Side-chain replacements in a minibinder against a histidine triad protein

The target was a histidine triad (HIT) protein from Eubacteriales.

Target sequence: MCIFCKILNKEIPSTQVYEDDLFVVIMDIFPISRGHMLIVPKEHCENIFDLPEHIAKNIYPLAKKLSICVSKALGTDGINILQNNGEIAGQEVFHFHLHIIPRYKDEDIQISKPTRLKLEASEIEEIAQKIKNVI

Starting binder sequence: GAAEREARLRRKLRSYIAALRERQGEVREFLRANGLDDEAREMDAVFDSAIGEIERLLAGPVTSRERREGYVRYLAAHYIAHPVVARVQLQ

Folding the sequences together gives this model.
Amino acid sequence: MCIFCKILNKEIPSTQVYEDDLFVVIMDIFPISRGHMLIVPKEHCENIFDLPEHIAKNIYPLAKKLSICVSKALGTDGINILQNNGEIAGQEVFHFHLHIIPRYKDEDIQISKPTRLKLEASEIEEIAQKIKNVI
Amino acid sequence: GAAEREARLRRKLRSYIAALRERQGEVREFLRANGLDDEAREMDAVFDSAIGEIERLLAGPVTSRERREGYVRYLAAHYIAHPVVARVQLQ
């Protein structure tokens, strides 16, 4: 049983800020910024690849609502929404969760500045066609 | 290669242990300074258990699975200690 399932079952405590039929929202206790929150589906799935459709449909309206709420409560200058899928992409806990990370002018943090990849125009078109072929 | 990747995963697990020991000391000192010796002992046991589990992972082969299990133990200890500390700070 993963740690978020244990938190949902009240086996491990958390600082909960919201709950409905589908989600619990808890404070991240290793926050990147003040107000860093996690939206955690009550239904266990590992990441986007096994995410149930009804969770997928409902999580972003909640993320929007919470982003507006935290901006009002704390006076944010920006919001990052982050969701990692797979260890190589930075996933640590294999229970789907979406980060809401408030940003402030006075709290300079760096999430990432990626190195840009160079591809030929034809390579981009070939990749796009491969993706289209499996939609 | 594989050897370098396992070495990196082992370093990560050891870093979790180091961070747990540091936090354990901070929590212990804070609780004792507030007259909460029983709570300090309880939290010491929580941190010792997490550290022990990660040490057991280090005793065998280490793959991404063991590194993730170590992180879960590390994270759980912090979640358990958090409300104990927070209640005292909010007094």
């Amino acid at each position: 049983m993963c740690i978020f399932c244990k938190i949902l079952n009240k086996e491990i405590p958390s600082t909960q800020v919201y709950e409905d039929d589908l989600f619990v929202v808890i404070m991240d206790i290793f926050p990147i910024s003040r107000g860093h929150m996690l939206i955690v589906p009550k239904e266990h799935c590992e990441n986007i690849f096994d995410l149930p459709e009804h969770i997928a449909k409902n999580i972003y309206p909640l993320a929007k609502k919470l982003s507006i709420c935290v901006s009002k409560a704390l006076g944010t200058d920006g919001i990052n929404i982050l969701q990692n899928n797979g260890e190589i992409a930075g996933q640590e806990v294999f229970h789907f969760h979406l980060h809401i990370i408030p940003r402030y002018k006075d709290e300079d943090i760096q999430i990432s500045k990626p190195t840009r990849l160079k591809l030929e125009a034809s390579e981009i078109e070939e990749i796009a066609q491969k993706i289209k072929n499996v939609i | 290669g594989a050897a370098e990747r396992e070495a990196r995963l082992r370093r990560k697990l050891r870093s979790y242990i180091a961070a747990l020991r540091e936090r354990q000391g901070e929590v212990r000192e804070f609780l004792r300074a507030n007259g909460l010796d029983d709570e300090a002992r309880e939290m010491d046991a929580v941190f010792d258990s997490a550290i022990g589990e990660i040490e057991r992972l280090l005793a065998g082969p280490v793959t991404s699975r063991e590194r993730r299990e170590g992180y879960v133990r590390y994270l759980a200890a912090h979640y358990i200690a958090h409300p104990v500390v927070a209640r005292v700070q909010l007094q």

Every structure and every effect on binding described here came from computation, and none was measured in an experiment.

The first mutant, L9F+Y16F, changed helix 1 of the starting design, its parent. Binder L9 had only grazed target E87, and binder Y16 target E92. The predicted binding outlook was strongly negative, and the parent was kept. The mutant could not be placed on the target with confidence, and such faint original contacts did not explain so large a loss.

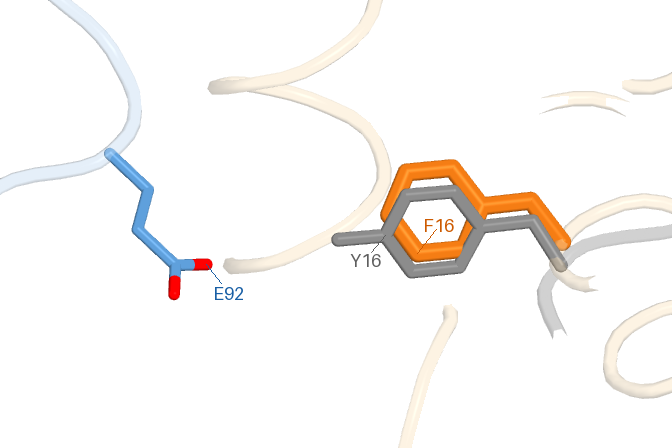
Y16F beside target E92, with the old side chain gray, the new one orange and target residues blue, as in all close-ups. These views use one predicted model apiece and draw its polar contacts as dashes; the description keeps to bonds found in a majority of the models.

R67K altered an arginine on binder helix 3, which carried the interface and formed salt bridges from this position to target E87 and E92. Modelled in the complex, the mutant seemed no different as a binder and was not adopted. The lysine merely brushed E92, which suggested that these bridges contributed little.

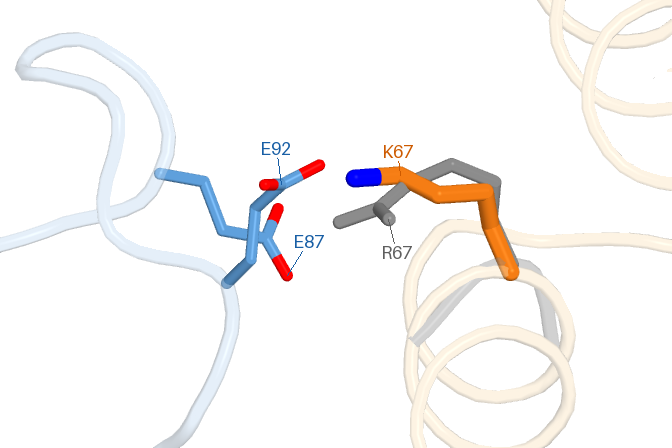
R67K with target E87 and E92.

Y74W enlarged a binder ring that rested against target F30. The mutant was predicted to bind far less strongly than the parent and was dropped. No reliable bound arrangement emerged. The larger indole may not have fitted beside F30, but there were no contacts to check that against.

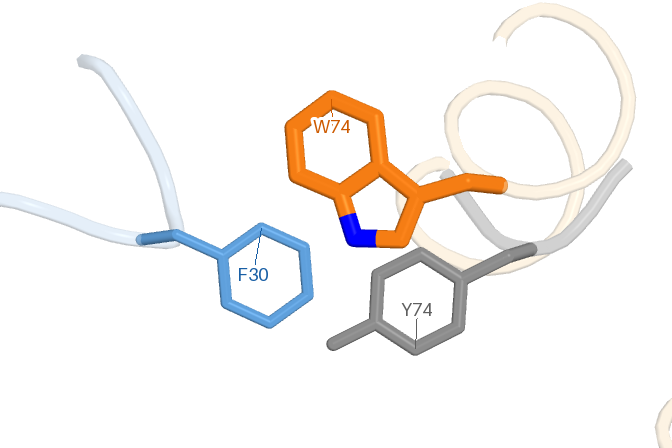
Y74W laid onto the parent's pose, next to target F30.

V72D put a carboxylate where the binder's valine had packed against target I3. With it, the computed complex was tighter, and this mutant became the parent. The aspartate still lay against I3. Elsewhere, binder Y71 gained a hydrogen bond to target E92, binder R67 lost its salt bridge to that glutamate, and binder R73 came near the like charge of target K6. The gain may have come from a small resettling of the helix that favored the Y71 bond.

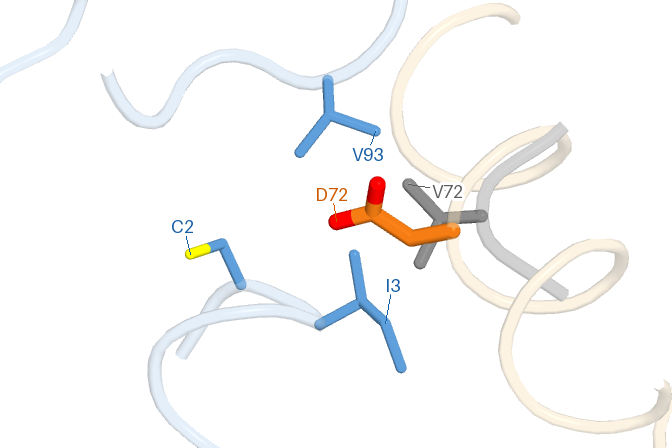
V72D among target C2, I3 and V93.

L75S exchanged a binder leucine that touched target I3 and F30 for a small polar residue. The predicted outlook was neutral, so the leucine stayed. Serine kept only the F30 contact, while binder Y79 reached target I3 and binder R67 hydrogen-bonded to the backbone of target E92. Those additions may have offset the lost packing.

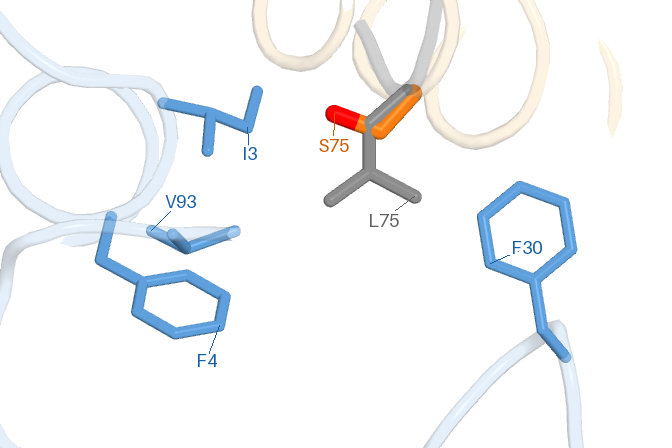
L75S with target I3, F4, F30 and V93.

I80R replaced a binder isoleucine that scarcely reached target I12 and P13. In the modelled complex it appeared to bind much as the parent did, and it was set aside. The arginine lay along I12 and hydrogen-bonded to the backbone of target E11, perhaps gaining only enough to pay for ordering a long, well-solvated side chain.

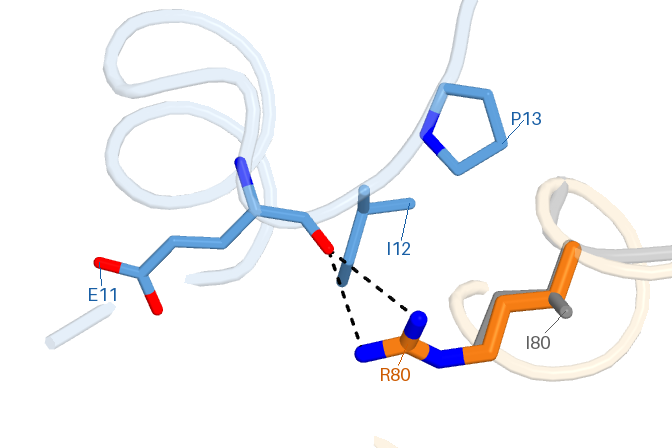
I80R beside target E11, I12 and P13.

R68W+Y74I changed binder R68, which paired with target E87 and leaned on target F94, and binder Y74, which met target F30. The prediction was for much weaker binding than the parent's, and neither replacement was kept. Tryptophan still touched F94 and isoleucine F30, but the salt bridge was gone, as was the hydrogen bond from binder Y71 to target E92. Those polar losses or the missing tyrosine ring could have mattered, and the two replacements could not be separated.

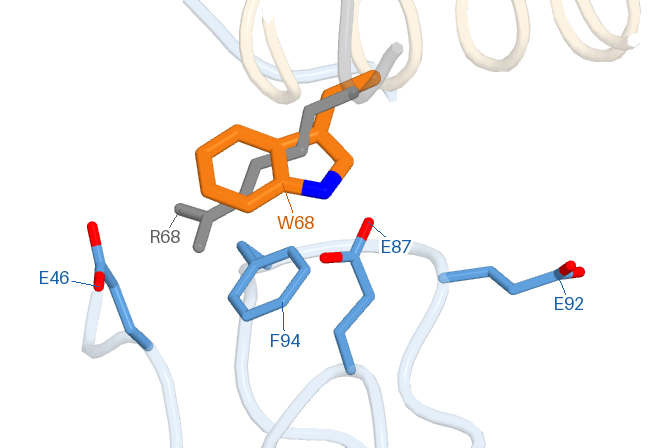
R68W with target E46, E87, E92 and F94.

D72M+L75F put larger hydrophobic residues at two binder positions touching target I3, the leucine also touching target F30. With both introduced, the computed complex was far weaker, and the parent stood. Methionine only skimmed target M1 and I3, while phenylalanine met target I3 and F4 and left F30. Binder Y79 lost target I26 and bonded to the backbone of target I29, and binder R73 no longer sat near target K6. Extra bulk may have shifted the helix, although giving up the helpful aspartate could also have contributed.

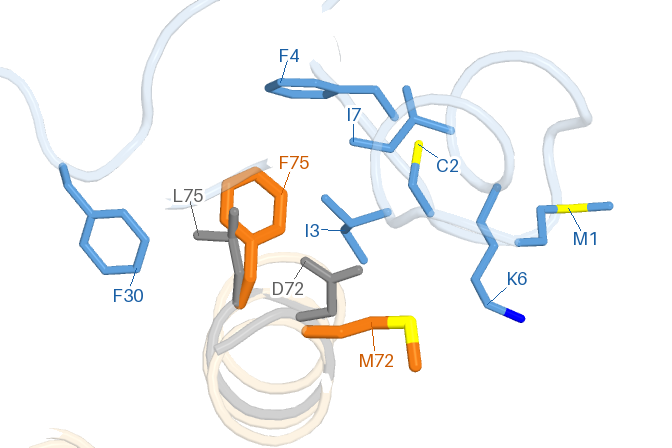
D72M+L75F with target M1, C2, I3, F4, K6, I7 and F30.

H78M replaced another binder side chain lying against target F30. Its computed binding outlook was neutral, and histidine was retained. Methionine made the same contact, so this position seemed to need some packing surface but not the imidazole in particular.

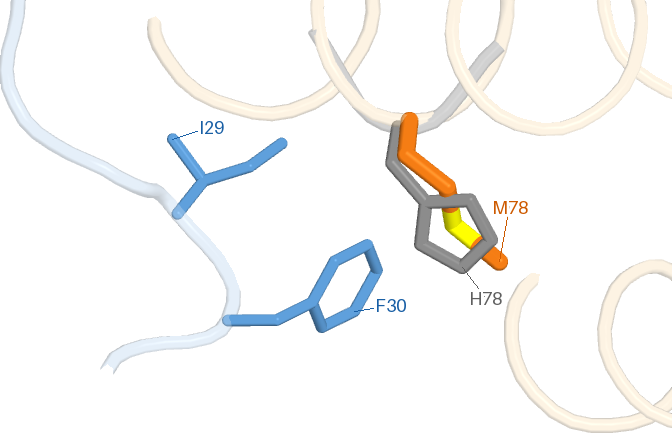
H78M near target I29 and F30.

Y71E+Y79G removed two binder tyrosines. Y71 had hydrogen-bonded to target E92 and packed against it and V93, while Y79 had nestled among target I7, I12, S14, I26 and I29. As modelled, the mutant seemed a far weaker binder, and it was discarded. Its position on the target was uncertain. Glutamate would be expected to repel E92, and glycine to vacate a hydrophobic patch and loosen the helix, so either might have been responsible.

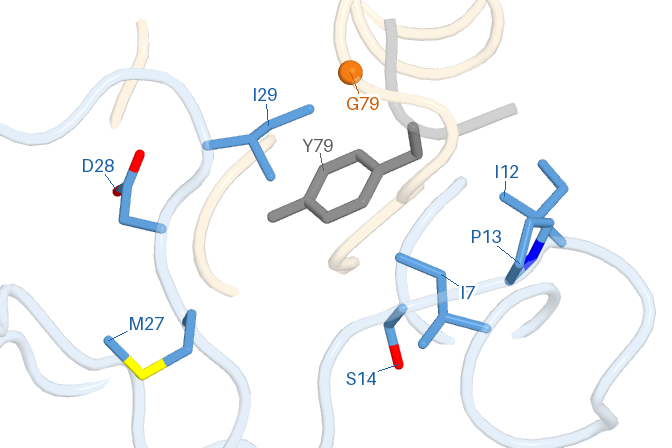
Y79G laid onto the parent's pose, with target I7, I12, P13, S14, M27, D28 and I29.

L75N placed an amide where the binder's leucine contacted target I3 and F30. It seemed from the prediction to bind less strongly than the parent and was not kept. Asparagine held on to I3 but lost F30. Since the tolerated serine had done the reverse, the F30 contact may have mattered more, or an amide may have been costlier to bury than a small hydroxyl.

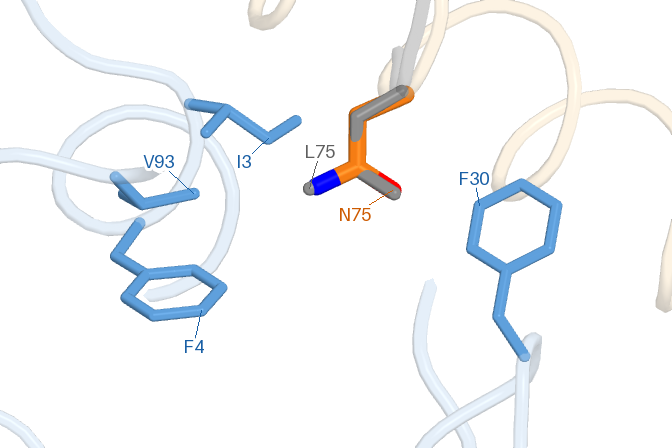
L75N with target I3, F4, F30 and V93.

R68Q took the charge off the binder arginine that bridged to target E87 and rested on target F94. With glutamine in place, the predicted complex was about as tight, and the parent was unchanged. The F94 contact survived, the salt bridge did not, and binder R67 gained a hydrogen bond to the backbone of target E92. The bridge therefore looked dispensable, and its loss alone was an unlikely explanation for R68W+Y74I.

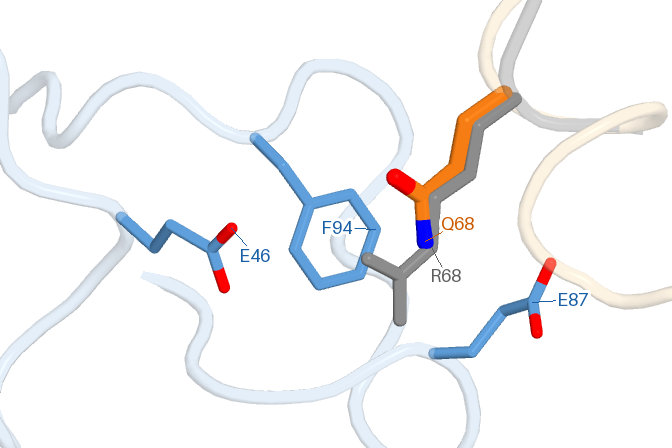
R68Q beside target E46, E87 and F94.

H78M+Y79H changed binder H78, on target F30, and binder Y79, in the patch around target I7, I12 and I29. The predicted outlook was neutral, and neither was carried forward. Methionine again met F30. The new histidine kept those isoleucines, lost target S14 and I26, and hydrogen-bonded to the backbone of target P13. A smaller ring apparently sufficed when it added a polar contact.

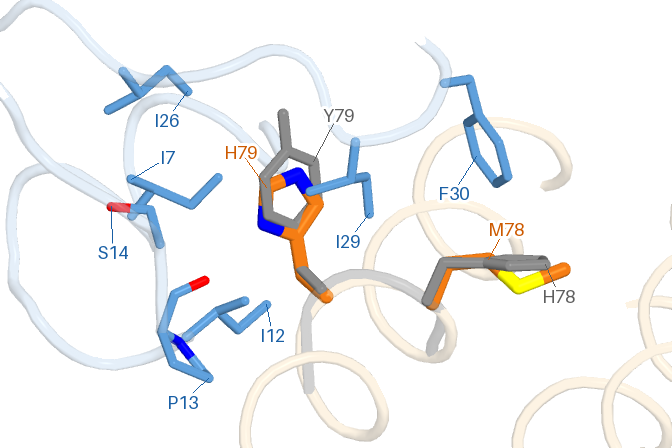
H78M+Y79H with target I7, I12, P13, S14, I26, I29 and F30.

I80R+P83A replaced binder I80, at the fringe of target I12 and P13, and binder P83, which sat against that same target proline. Modelled with the target, the mutant seemed a stronger binder, and it became the parent, with V72D retained. Arginine bonded to the backbone of target E11, alanine kept the P13 contact, and binder R67 bonded to the backbone of target E92. Because I80R alone had been neutral, the gain appeared to need P83A, by itself or with the arginine. Removing a proline restores a backbone NH and may have let the helix sit more regularly.

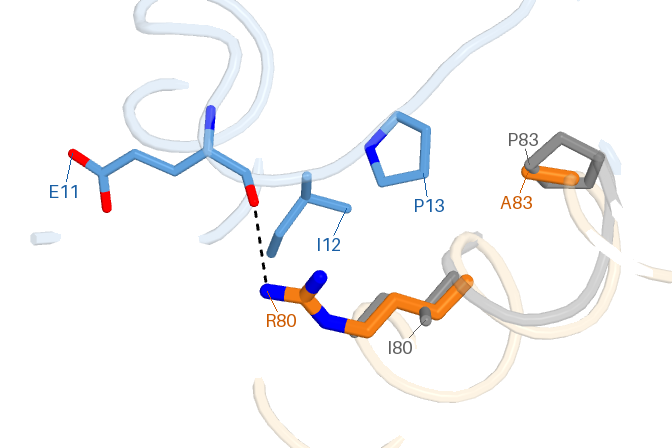
I80R+P83A beside target E11, I12 and P13.

S64Y+R80S changed binder S64, by now only grazing target E87, and the binder arginine bonded to the backbone of target E11. It was predicted to bind about as strongly as the parent, which stayed. Tyrosine packed against E87, binder R67 against target E87 and E92, and serine just reached target P13. The E11 bond was lost, along with one the parent made from binder D72 to the backbone of target I3. New packing may have balanced the missing bonds.

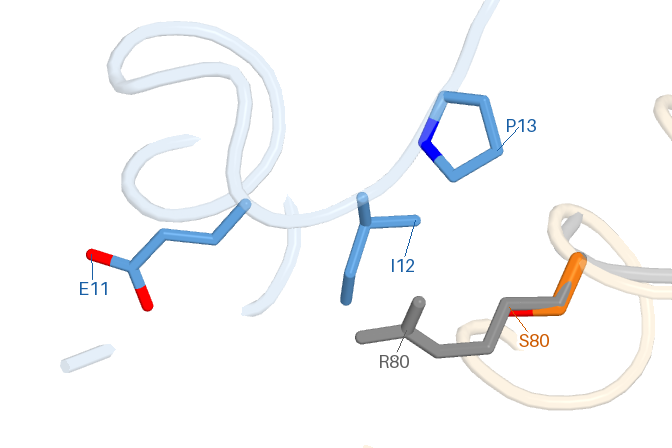
R80S with target E11, I12 and P13.

L75Y put a phenol ring in place of the binder leucine on target I3 and F30. When it was introduced, the computed complex was weaker, so leucine remained. Tyrosine touched target I3, F4, I29, F30 and V93, and binder Y79 also reached I3, but binder D72 lost its bond to the I3 backbone. Despite the wider contact, the ring probably wedged the helix out of its preferred position.

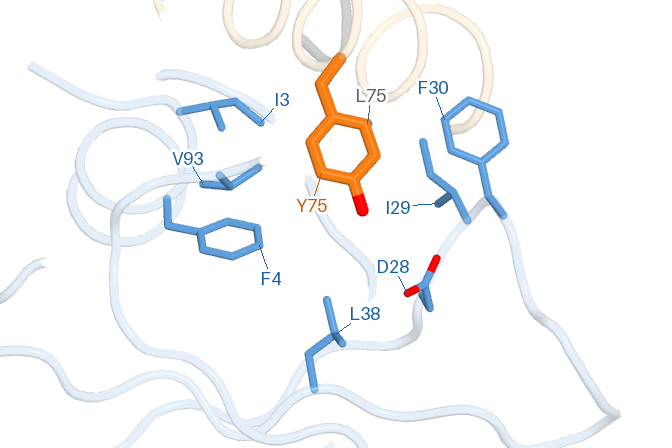
L75Y among target I3, F4, D28, I29, F30, L38 and V93.

R68K+Y71R altered binder R68, which in this parent paired with target E46 and lay on target F94, and binder Y71, which bonded to target E92 and covered it and V93. The predicted outlook was negative, and the pair was dropped. Lysine kept only F94. The new arginine packed against E92 and formed a salt bridge with it but left V93, and binder D72 lost its backbone bond to target I3. A charge pair may have been a poor substitute for the ring, though the lysine could have shared the blame.

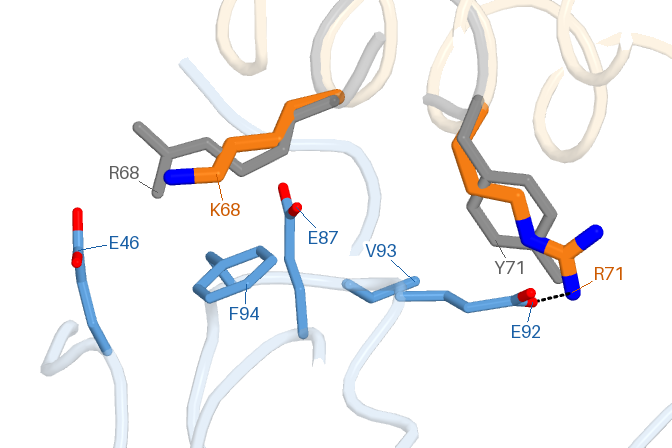
R68K+Y71R with target E46, E87, E92, V93 and F94.

A76Y+Y79M enlarged binder A76, which hardly met target I3 and I12, and took the ring of binder Y79 out of the target's isoleucine-rich patch. In the model this seemed a weaker binder, and it was not adopted. The new tyrosine packed against I3 and I12, and methionine kept the old contacts except target I26. Binder R67 gained packing with target E92, and binder L75 with target I29, but binder D72 and R80 lost their bonds to the target backbone. The added packing apparently did not repay those losses.

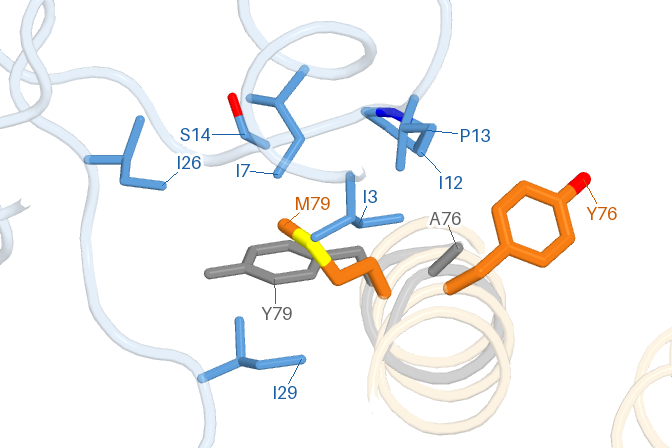
A76Y+Y79M with target I3, I7, I12, P13, S14, I26 and I29.

L75F+A83V added bulk at binder L75, against target I3 and F30, and binder A83, against target P13. The mutant was predicted to bind far less strongly than the parent and was rejected. Both residues kept their partners, and phenylalanine added target F4. Target E92 gained a salt bridge from binder K12 and packing from binder R67, while binder Y79 lost target I26 and binder R80 its bond to target E11. Crowding at position 75 would fit the other aromatic replacements there, but valine, a poorer helix former than alanine, may also have contributed.

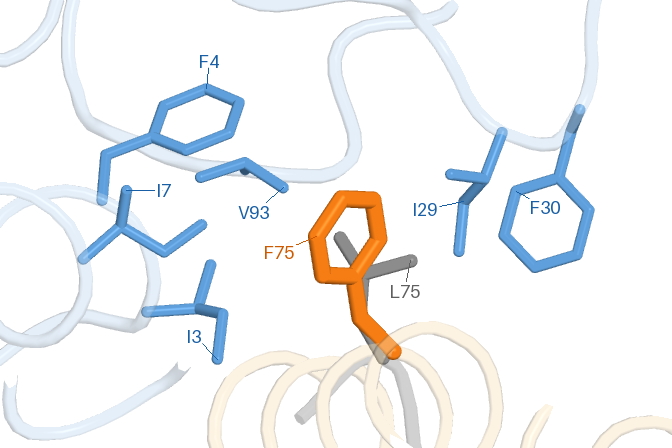
L75F with target I3, F4, I7, I29, F30 and V93.

The best design overall was V72D+I80R+P83A. It was predicted to bind far better than the starting design, and its interface was modelled with confidence.

Final binder sequence: GAAEREARLRRKLRSYIAALRERQGEVREFLRANGLDDEAREMDAVFDSAIGEIERLLAGPVTSRERREGYDRYLAAHYRAHAVVARVQLQ

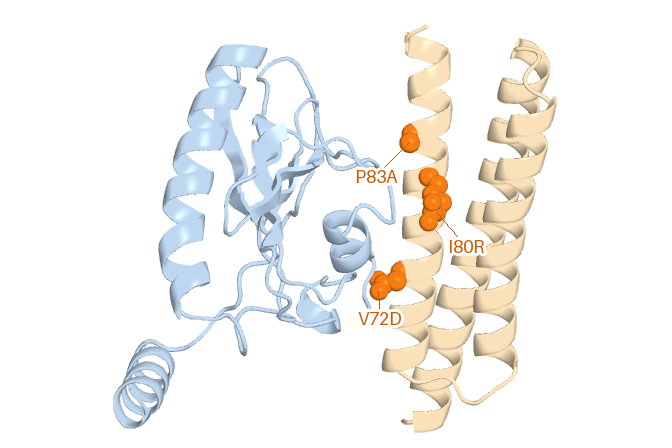
The whole final complex, with the target pale blue, the binder pale orange and the side chains of V72D, I80R and P83A as orange spheres.

Taken together, the predictions favored a helix laid across the target's hydrophobic surface, with binder Y71 on target E92 and V93 and binder Y79 among target I7, I12, I26 and I29. Position 71 seemed best served by a ring that could also hydrogen-bond, and position 79 by a ring, with histidine tolerated. Around target F30, the models favored keeping binder Y74, accepted histidine or methionine at 78, and accepted leucine or serine at 75. They preferred aspartate to valine at binder position 72, next to target I3, and alanine at 83 together with arginine at 80, along the target loop from E11 to P13. The salt bridges of binder R67 or R68 could be given up at little predicted cost.

The predictions disfavored aromatic rings or asparagine at binder position 75, tryptophan at 74, removing the tyrosines at 71 and 79 together, and the paired phenylalanines at 9 and 16. Extra bulk often added contacts without improving predicted binding, so the models favored side chains that fitted the available space and preserved the hydrogen bonds to target I3, E11 and E92.